# Mutating an antibody Fv against an EthD family reductase

The target is a bacterial EthD family reductase: MVRITVLYPAGEGKKFDHDYYVRKHMALVRQRLGKYGLVRTEVDKGVAGGAPGAPAPYVTAGHLYFNALADFQKGMGEHGKEIMADVPNYTNIQPQIQISEIIG

The starting Fv, with its heavy (H:) and light (L:) chains each numbered sequentially: VH: EVKLVESGGGLVQPGGSLSLSCAASGFRFVRASMTWVRQPPGKALEWLALINSFLMGQTTEYSASVKGRFTISRDNSQSILYLQMNALRAEDSATYYCTRLFDMQPYMGYWGQGTTLTVSS VL: DIQMTQSPASLSVSVGETVTITCRATKNDDKYLAWYQQKQGRSPQLLVYAGKRLADGVPSRFSGSGSGTQFSLRINSLQSEDFGNYYCQHDDDDPETFGGGTKLEIK

All structures and changes in binding described here come from computation, not from measurement.

## Round 1: H:Phe54Glu and L:Asp94Glu

Together, H:Phe54Glu and L:Asp94Glu are predicted to weaken binding sharply. H:Phe54 lies against target Leu69 and hydrogen-bonds through its backbone to target Gln73, while L:Asp94 has no stable contact. The double mutant cannot be placed reliably on the target. A charge beside a hydrophobic leucine is a plausible cause, though the two mutations are not separated. The starting design remains the template, the best design so far.

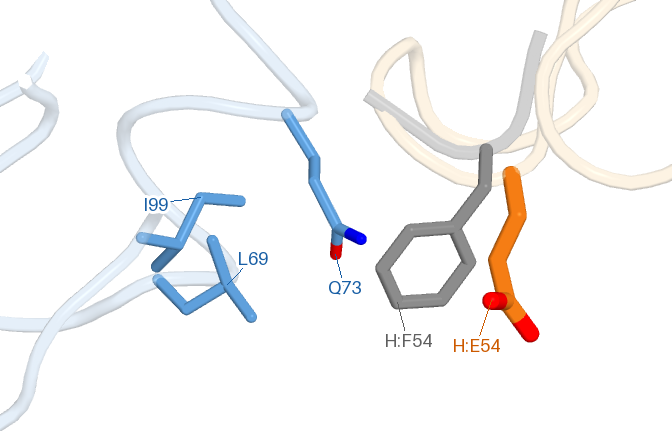
H:Phe54Glu, with the old side chain in gray, the new one in orange, and target Leu69, Gln73 and Ile99 in blue. In every panel, a dashed line is a polar contact in that particular model; the text goes by what most predictions agree on, which may be fewer bonds.

## Round 2: H:Thr59Tyr

The H:Thr59Tyr mutant is predicted to bind worse than the template. Threonine only grazes target Gly77, and with tyrosine the binding mode becomes uncertain. A large ring may not fit so close to the target helix. Threonine stays.

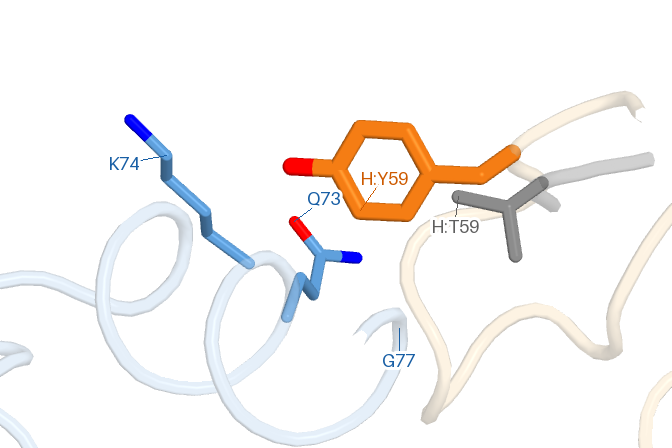
H:Thr59Tyr beside target Gln73, Lys74 and Gly77.

## Round 3: H:Leu55Tyr

H:Leu55Tyr is predicted to weaken binding greatly. This CDR-H2 leucine nestles among target Phe72, on a helix, and Ile97 and Ile99, on a strand. The mutant yields no dependable complex, perhaps because tyrosine is too bulky or too polar for this hydrophobic patch. The mutation is dropped.

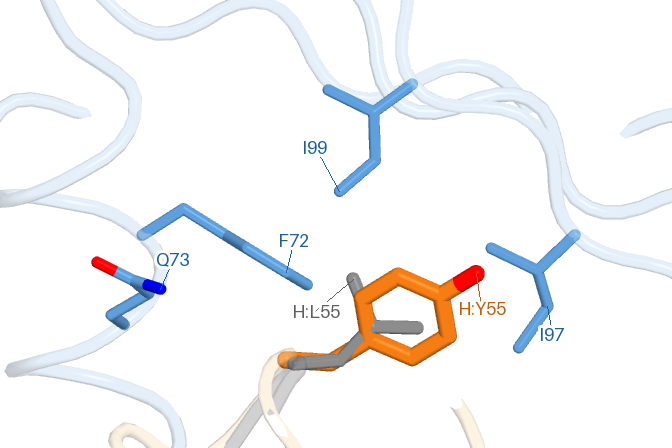
H:Leu55Tyr with target Phe72, Gln73, Ile97 and Ile99.

## Round 4: H:Pro106Tyr

With H:Pro106Tyr, the Fv is predicted to bind worse. The CDR-H3 proline rests on target Lys81 and Ala85, one helical turn apart. Tyrosine keeps Lys81 but trades Ala85 for Met84. The compact proline may fit this helix face better, or hold the loop in a useful shape, and it is retained.

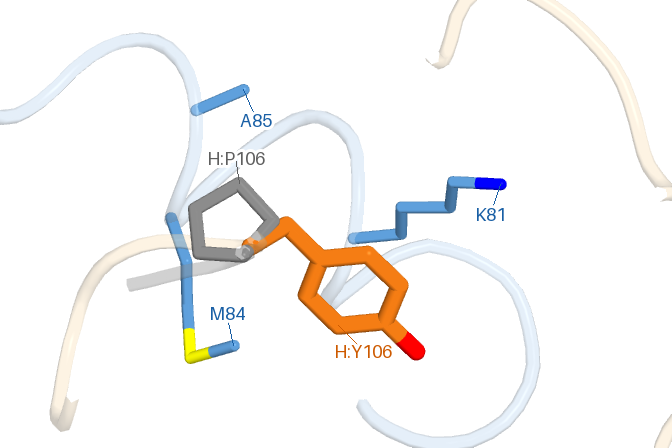
H:Pro106Tyr next to target Lys81, Met84 and Ala85.

## Round 5: H:Leu55Ala

The H:Leu55Ala variant is predicted to bind far worse. Leucine's contacts with target Phe72, Ile97 and Ile99 give way to an unresolved interface. A lone methyl group probably cannot span these residues, so shrinking this side chain appears as unwelcome as enlarging it. The template is unchanged.

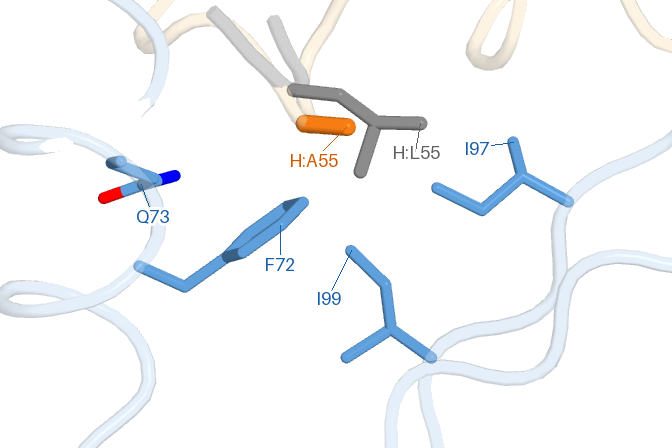
H:Leu55Ala among target Phe72, Gln73, Ile97 and Ile99.

## Round 6: H:Phe54Lys

H:Phe54Lys is predicted to weaken binding severely. The ring that meets target Leu69 is gone, and no reliable binding mode remains. Lysine could in principle keep the backbone hydrogen bond to target Gln73, so the side chain seems to matter, through hydrophobic contact or by shaping the loop. Phenylalanine is kept.

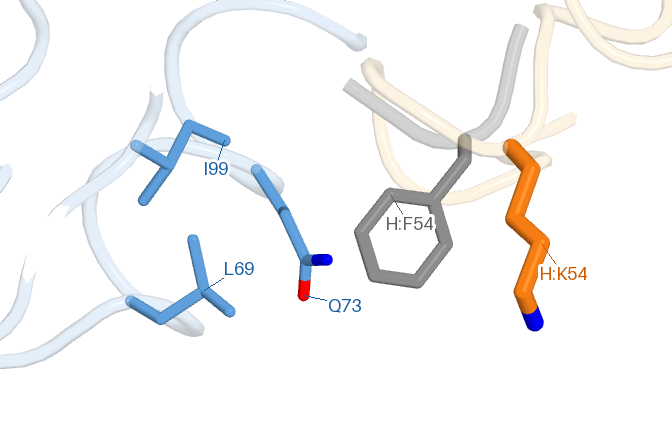
H:Phe54Lys near target Leu69, Gln73 and Ile99.

## Round 7: H:Met56Phe and H:Gly109Ala

The pair H:Met56Phe and H:Gly109Ala is predicted to strengthen binding. Phenylalanine touches the same target residues as methionine, namely Met76, Gly80 and Met84, while H:109 has no lasting contact before or after. Elsewhere, L:Tyr49 now meets target Pro88, and L:Asp93 comes near target Glu82, a potentially unfavorable pairing of like charges.

Gly80 has no side chain and may leave a hollow between the methionines that a flat ring fills well. Alanine could also stiffen CDR-H3, so neither mutation can take sole credit. Both enter the template.

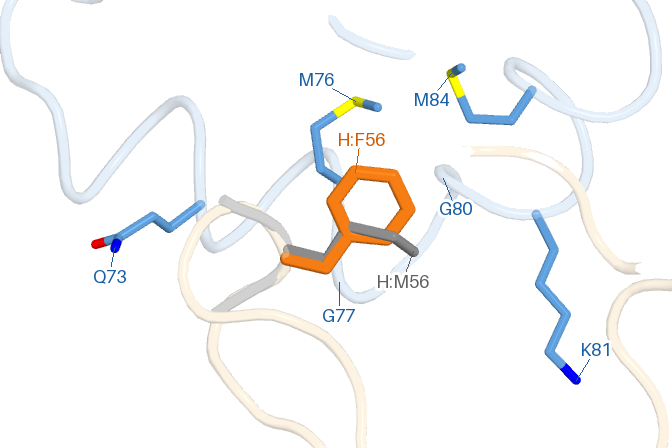
H:Met56Phe with surrounding target residues, including Met76, Gly80 and Met84.

## Round 8: H:Leu55Ser

On the new template, H:Leu55Ser is predicted to weaken binding drastically. Leucine still bridges target Phe72, Ile97 and Ile99, whereas the mutant has no well-defined placement. Small, polar serine is presumably a poor partner for three nonpolar side chains, and it is not adopted.

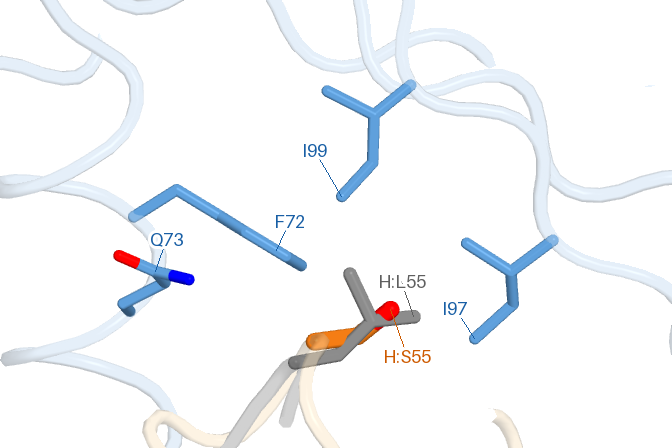
H:Leu55Ser facing target Phe72, Gln73, Ile97 and Ile99.

## Round 9: H:Leu55Ile

The Fv carrying H:Leu55Ile is predicted to bind much worse. The leucine's fit against target Phe72, Ile97 and Ile99 is replaced by a model too uncertain to read. Isoleucine matches leucine in size and is also hydrophobic, but it branches closer to the backbone, which suggests that shape matters here. Leucine stays.

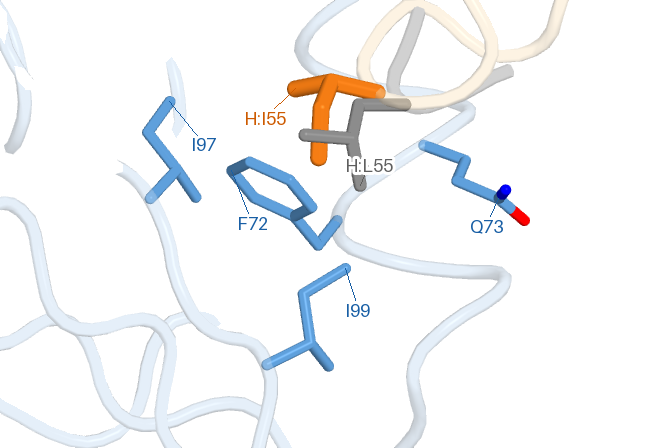
H:Leu55Ile alongside target Phe72, Gln73, Ile97 and Ile99.

## Round 10: H:Phe56Ile and L:Tyr49Ala

Combining H:Phe56Ile with L:Tyr49Ala is predicted to weaken binding greatly. One ring is removed from target Met76, Gly80 and Met84, another from target Pro88, and no trustworthy complex emerges. Either loss of packing, or both, could be responsible. Neither mutation is carried forward.

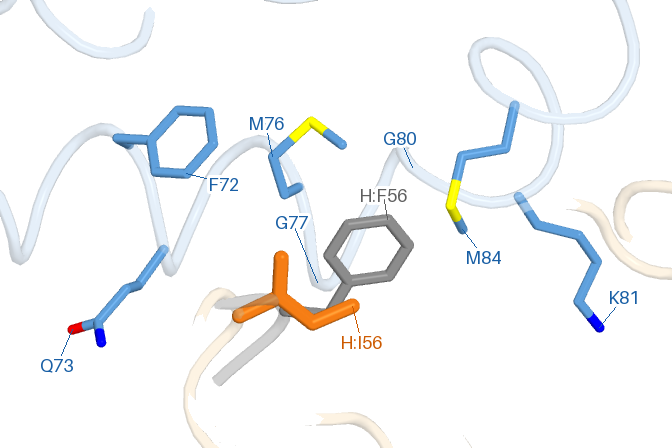
H:Phe56Ile with nearby target residues, including Met76, Gly80 and Met84.

## Round 11: L:Arg53Tyr

The L:Arg53Tyr mutant is predicted to bind better. The CDR-L2 arginine leans on target Pro88 and hydrogen-bonds to its backbone. Tyrosine keeps the packing without that bond in this model, and H:Tyr107 gains a hydrogen bond to the backbone of target Ala85. Aromatic rings often stack well on proline, which may explain the gain. This design becomes the template.

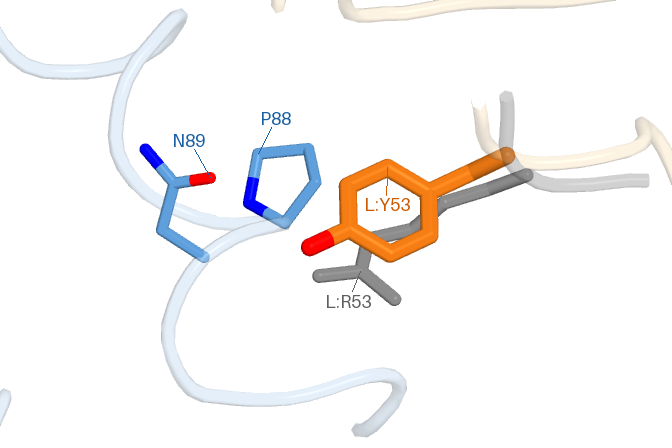
L:Arg53Tyr beside target Pro88 and Asn89.

## Round 12: H:Phe102Arg

H:Phe102Arg is predicted to strengthen binding. Neither residue at this CDR-H3 position holds a steady contact with the target, and the hydrogen bond from H:Tyr107 to target Ala85 disappears. The contacts do not explain the improvement. The mutation joins the template.

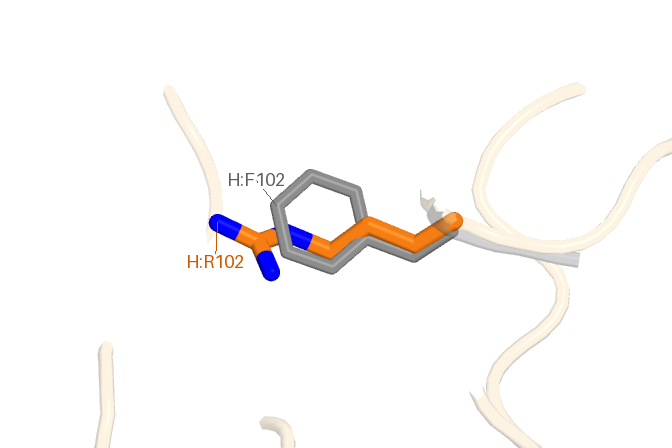
H:Phe102Arg, with no target residue near enough to be drawn.

## Round 13: H:Phe56Tyr

With H:Phe56Tyr, the design is predicted to bind far worse. Phenylalanine sits against target Met76, Gly80 and Met84, and adding a single hydroxyl leaves the complex poorly defined. The site may offer that group neither room nor a hydrogen-bond partner, consistent with its accepting nonpolar methionine and phenylalanine. The template keeps phenylalanine.

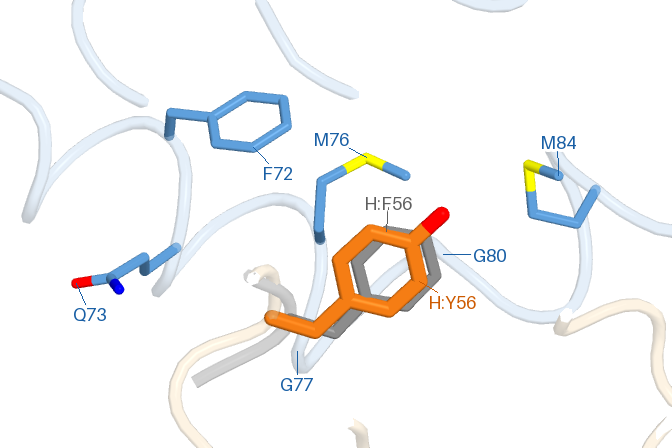
H:Phe56Tyr among target residues including Phe72, Met76, Gly80 and Met84.

## Round 14: H:Thr59Glu

H:Thr59Glu is predicted to weaken binding sharply. In the current template threonine rests against target Gly77, and glutamate does too, so no lost contact accounts for the result. A carboxylate may be costly to bury or may be repelled by nearby target Glu78. Taken with round 2, this suggests a preference for a small, neutral residue. Threonine remains.

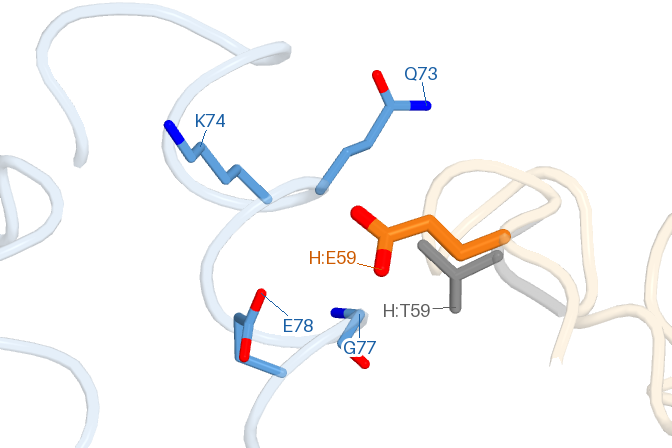
H:Thr59Glu near target Gln73, Lys74, Gly77 and Glu78.

## Round 15: H:Asn52Arg and H:Leu55Ser

The design with both H:Asn52Arg and H:Leu55Ser is predicted to bind much worse. In the template, asparagine just brushes target Gly77 and leucine engages target Phe72, Ile97 and Ile99. The double mutant finds no convincing placement. Serine alone is very damaging in round 8, so it may suffice here, and arginine's own effect is unknown. Both are discarded.

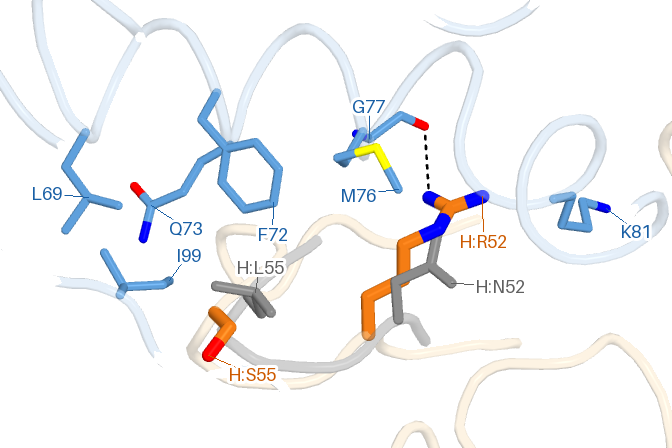
H:Leu55Ser and H:Asn52Arg with target residues including Phe72, Gly77 and Ile99.

## Round 16: H:Gln105Tyr

H:Gln105Tyr is predicted to weaken binding severely. Glutamine lies across target Met84 and Pro88, whereas tyrosine touches Val87 and Pro88. H:Phe56 gains a backbone-to-backbone hydrogen bond with target Gly77, but L:Lys31, L:Tyr32 and L:Tyr49 lose their respective contacts with target Ala85, Lys81 and Pro88. The larger ring may wedge the light chain away from the helix. Glutamine is retained.

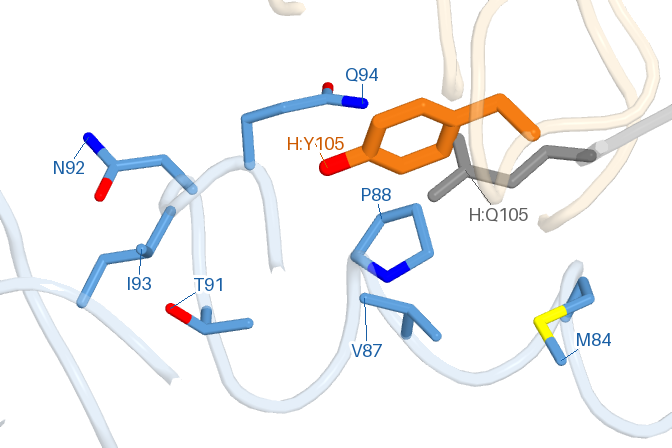
H:Gln105Tyr with target residues including Met84, Val87 and Pro88.

## Round 17: H:Leu55Ser

Made alone on the current template, H:Leu55Ser is again predicted to weaken binding greatly. Without leucine against target Phe72, Ile97 and Ile99, the complex cannot be modelled with confidence. The mutations adopted since round 8 apparently do not relieve the need for this hydrophobic anchor. The template stands.

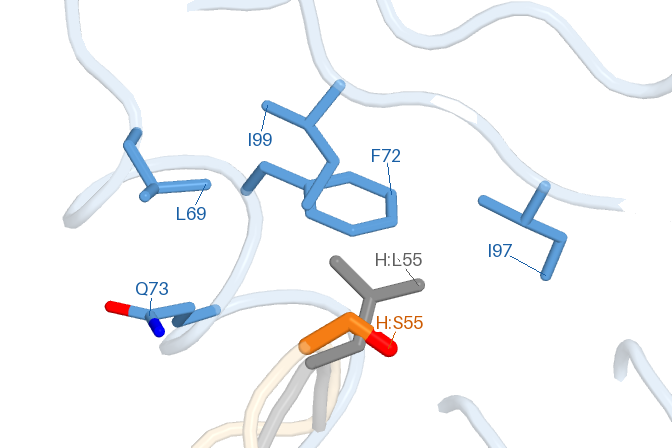
H:Leu55Ser with target Leu69, Phe72, Gln73, Ile97 and Ile99.

## Round 18: H:Leu55Ser and H:Asp103Phe

With H:Leu55Ser and H:Asp103Phe together, the Fv is predicted to bind far worse. Where leucine fits against target Phe72, Ile97 and Ile99, serine only skims Phe72, Gln73, Met76 and Ile99. H:Asp103 touches and hydrogen-bonds to target Gln94, while phenylalanine gives up the bond and spreads over Met84, Gln94, Pro95 and Ile97.

H:Phe56 and H:Thr59 gain hydrogen bonds to the backbone of target Gly77, but H:Gln105 leaves target Pro88, L:Lys31 leaves Ala85 and L:Tyr32 leaves Lys81. The new contacts seem unable to make up for these losses and the missing leucine, although H:Asp103Phe is never tested alone. Neither mutation is kept.

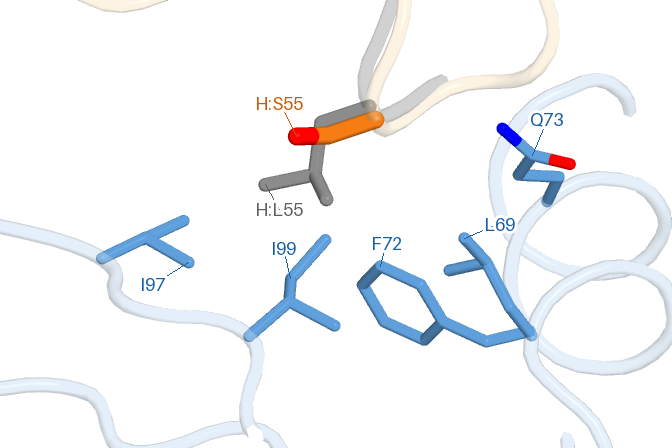
H:Leu55Ser in the double mutant, beside target Leu69, Phe72, Gln73, Ile97 and Ile99.

## The final design

The best design is the template from round 12, carrying H:Met56Phe, H:Phe102Arg, H:Gly109Ala and L:Arg53Tyr. It is predicted to bind far better than the starting Fv, and its interface is modelled with confidence.

Its sequence: VH: EVKLVESGGGLVQPGGSLSLSCAASGFRFVRASMTWVRQPPGKALEWLALINSFLFGQTTEYSASVKGRFTISRDNSQSILYLQMNALRAEDSATYYCTRLRDMQPYMAYWGQGTTLTVSS VL: DIQMTQSPASLSVSVGETVTITCRATKNDDKYLAWYQQKQGRSPQLLVYAGKYLADGVPSRFSGSGSGTQFSLRINSLQSEDFGNYYCQHDDDDPETFGGGTKLEIK

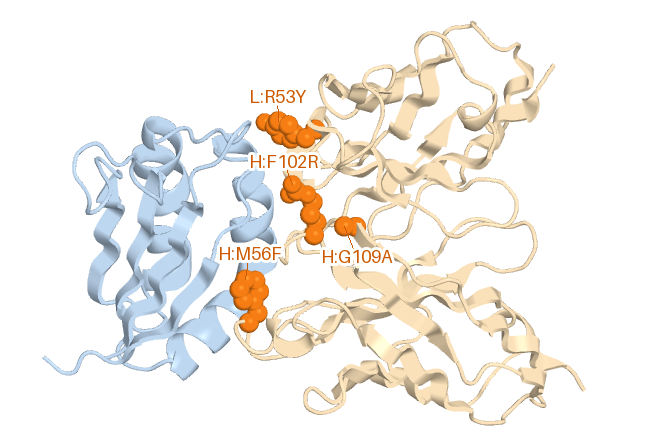
The whole final complex, with the target in pale blue, the binder in pale orange and the side chains that differ from the start as orange spheres.

## What this target wants from a binder

The predictions favor a closely fitted hydrophobic CDR-H2. H:55 calls for leucine against target Phe72, Ile97 and Ile99, since larger, smaller, polar and differently branched replacements all fare far worse. At H:56, over target Met76, Gly80 and Met84, the favored design has phenylalanine, adopted together with H:Gly109Ala. Phenylalanine is also preferred to a charged residue at H:54, although in the final model its only contact is the backbone hydrogen bond to target Gln73. Small, neutral threonine suits H:59, against target Gly77.

Along the target helix from Lys81 to Pro88, the predictions favor H:Gln105 and H:Pro106 over tyrosine, but prefer tyrosine to arginine at L:53. In the final model L:Tyr53 both rests on target Pro88 and hydrogen-bonds to its backbone, with L:Tyr49 and L:Ala50 alongside. That model also has H:Met104 on target Met84, salt bridges from H:Glu61 and L:Asp91 to target Lys81, and a hydrogen bond from H:Asp103 to target Gln94, none of them tested in isolation. Arginine is favored at H:102 for reasons the contacts do not reveal.

The predictions argue against replacing H:Leu55, placing charge at H:54, adding a ring hydroxyl at H:56, putting an acid at H:59, and introducing bulky tyrosine at H:59, H:105 or H:106. Even changes that look conservative, such as leucine to isoleucine or phenylalanine to tyrosine, are predicted to weaken binding greatly at the hydrophobic center of this interface.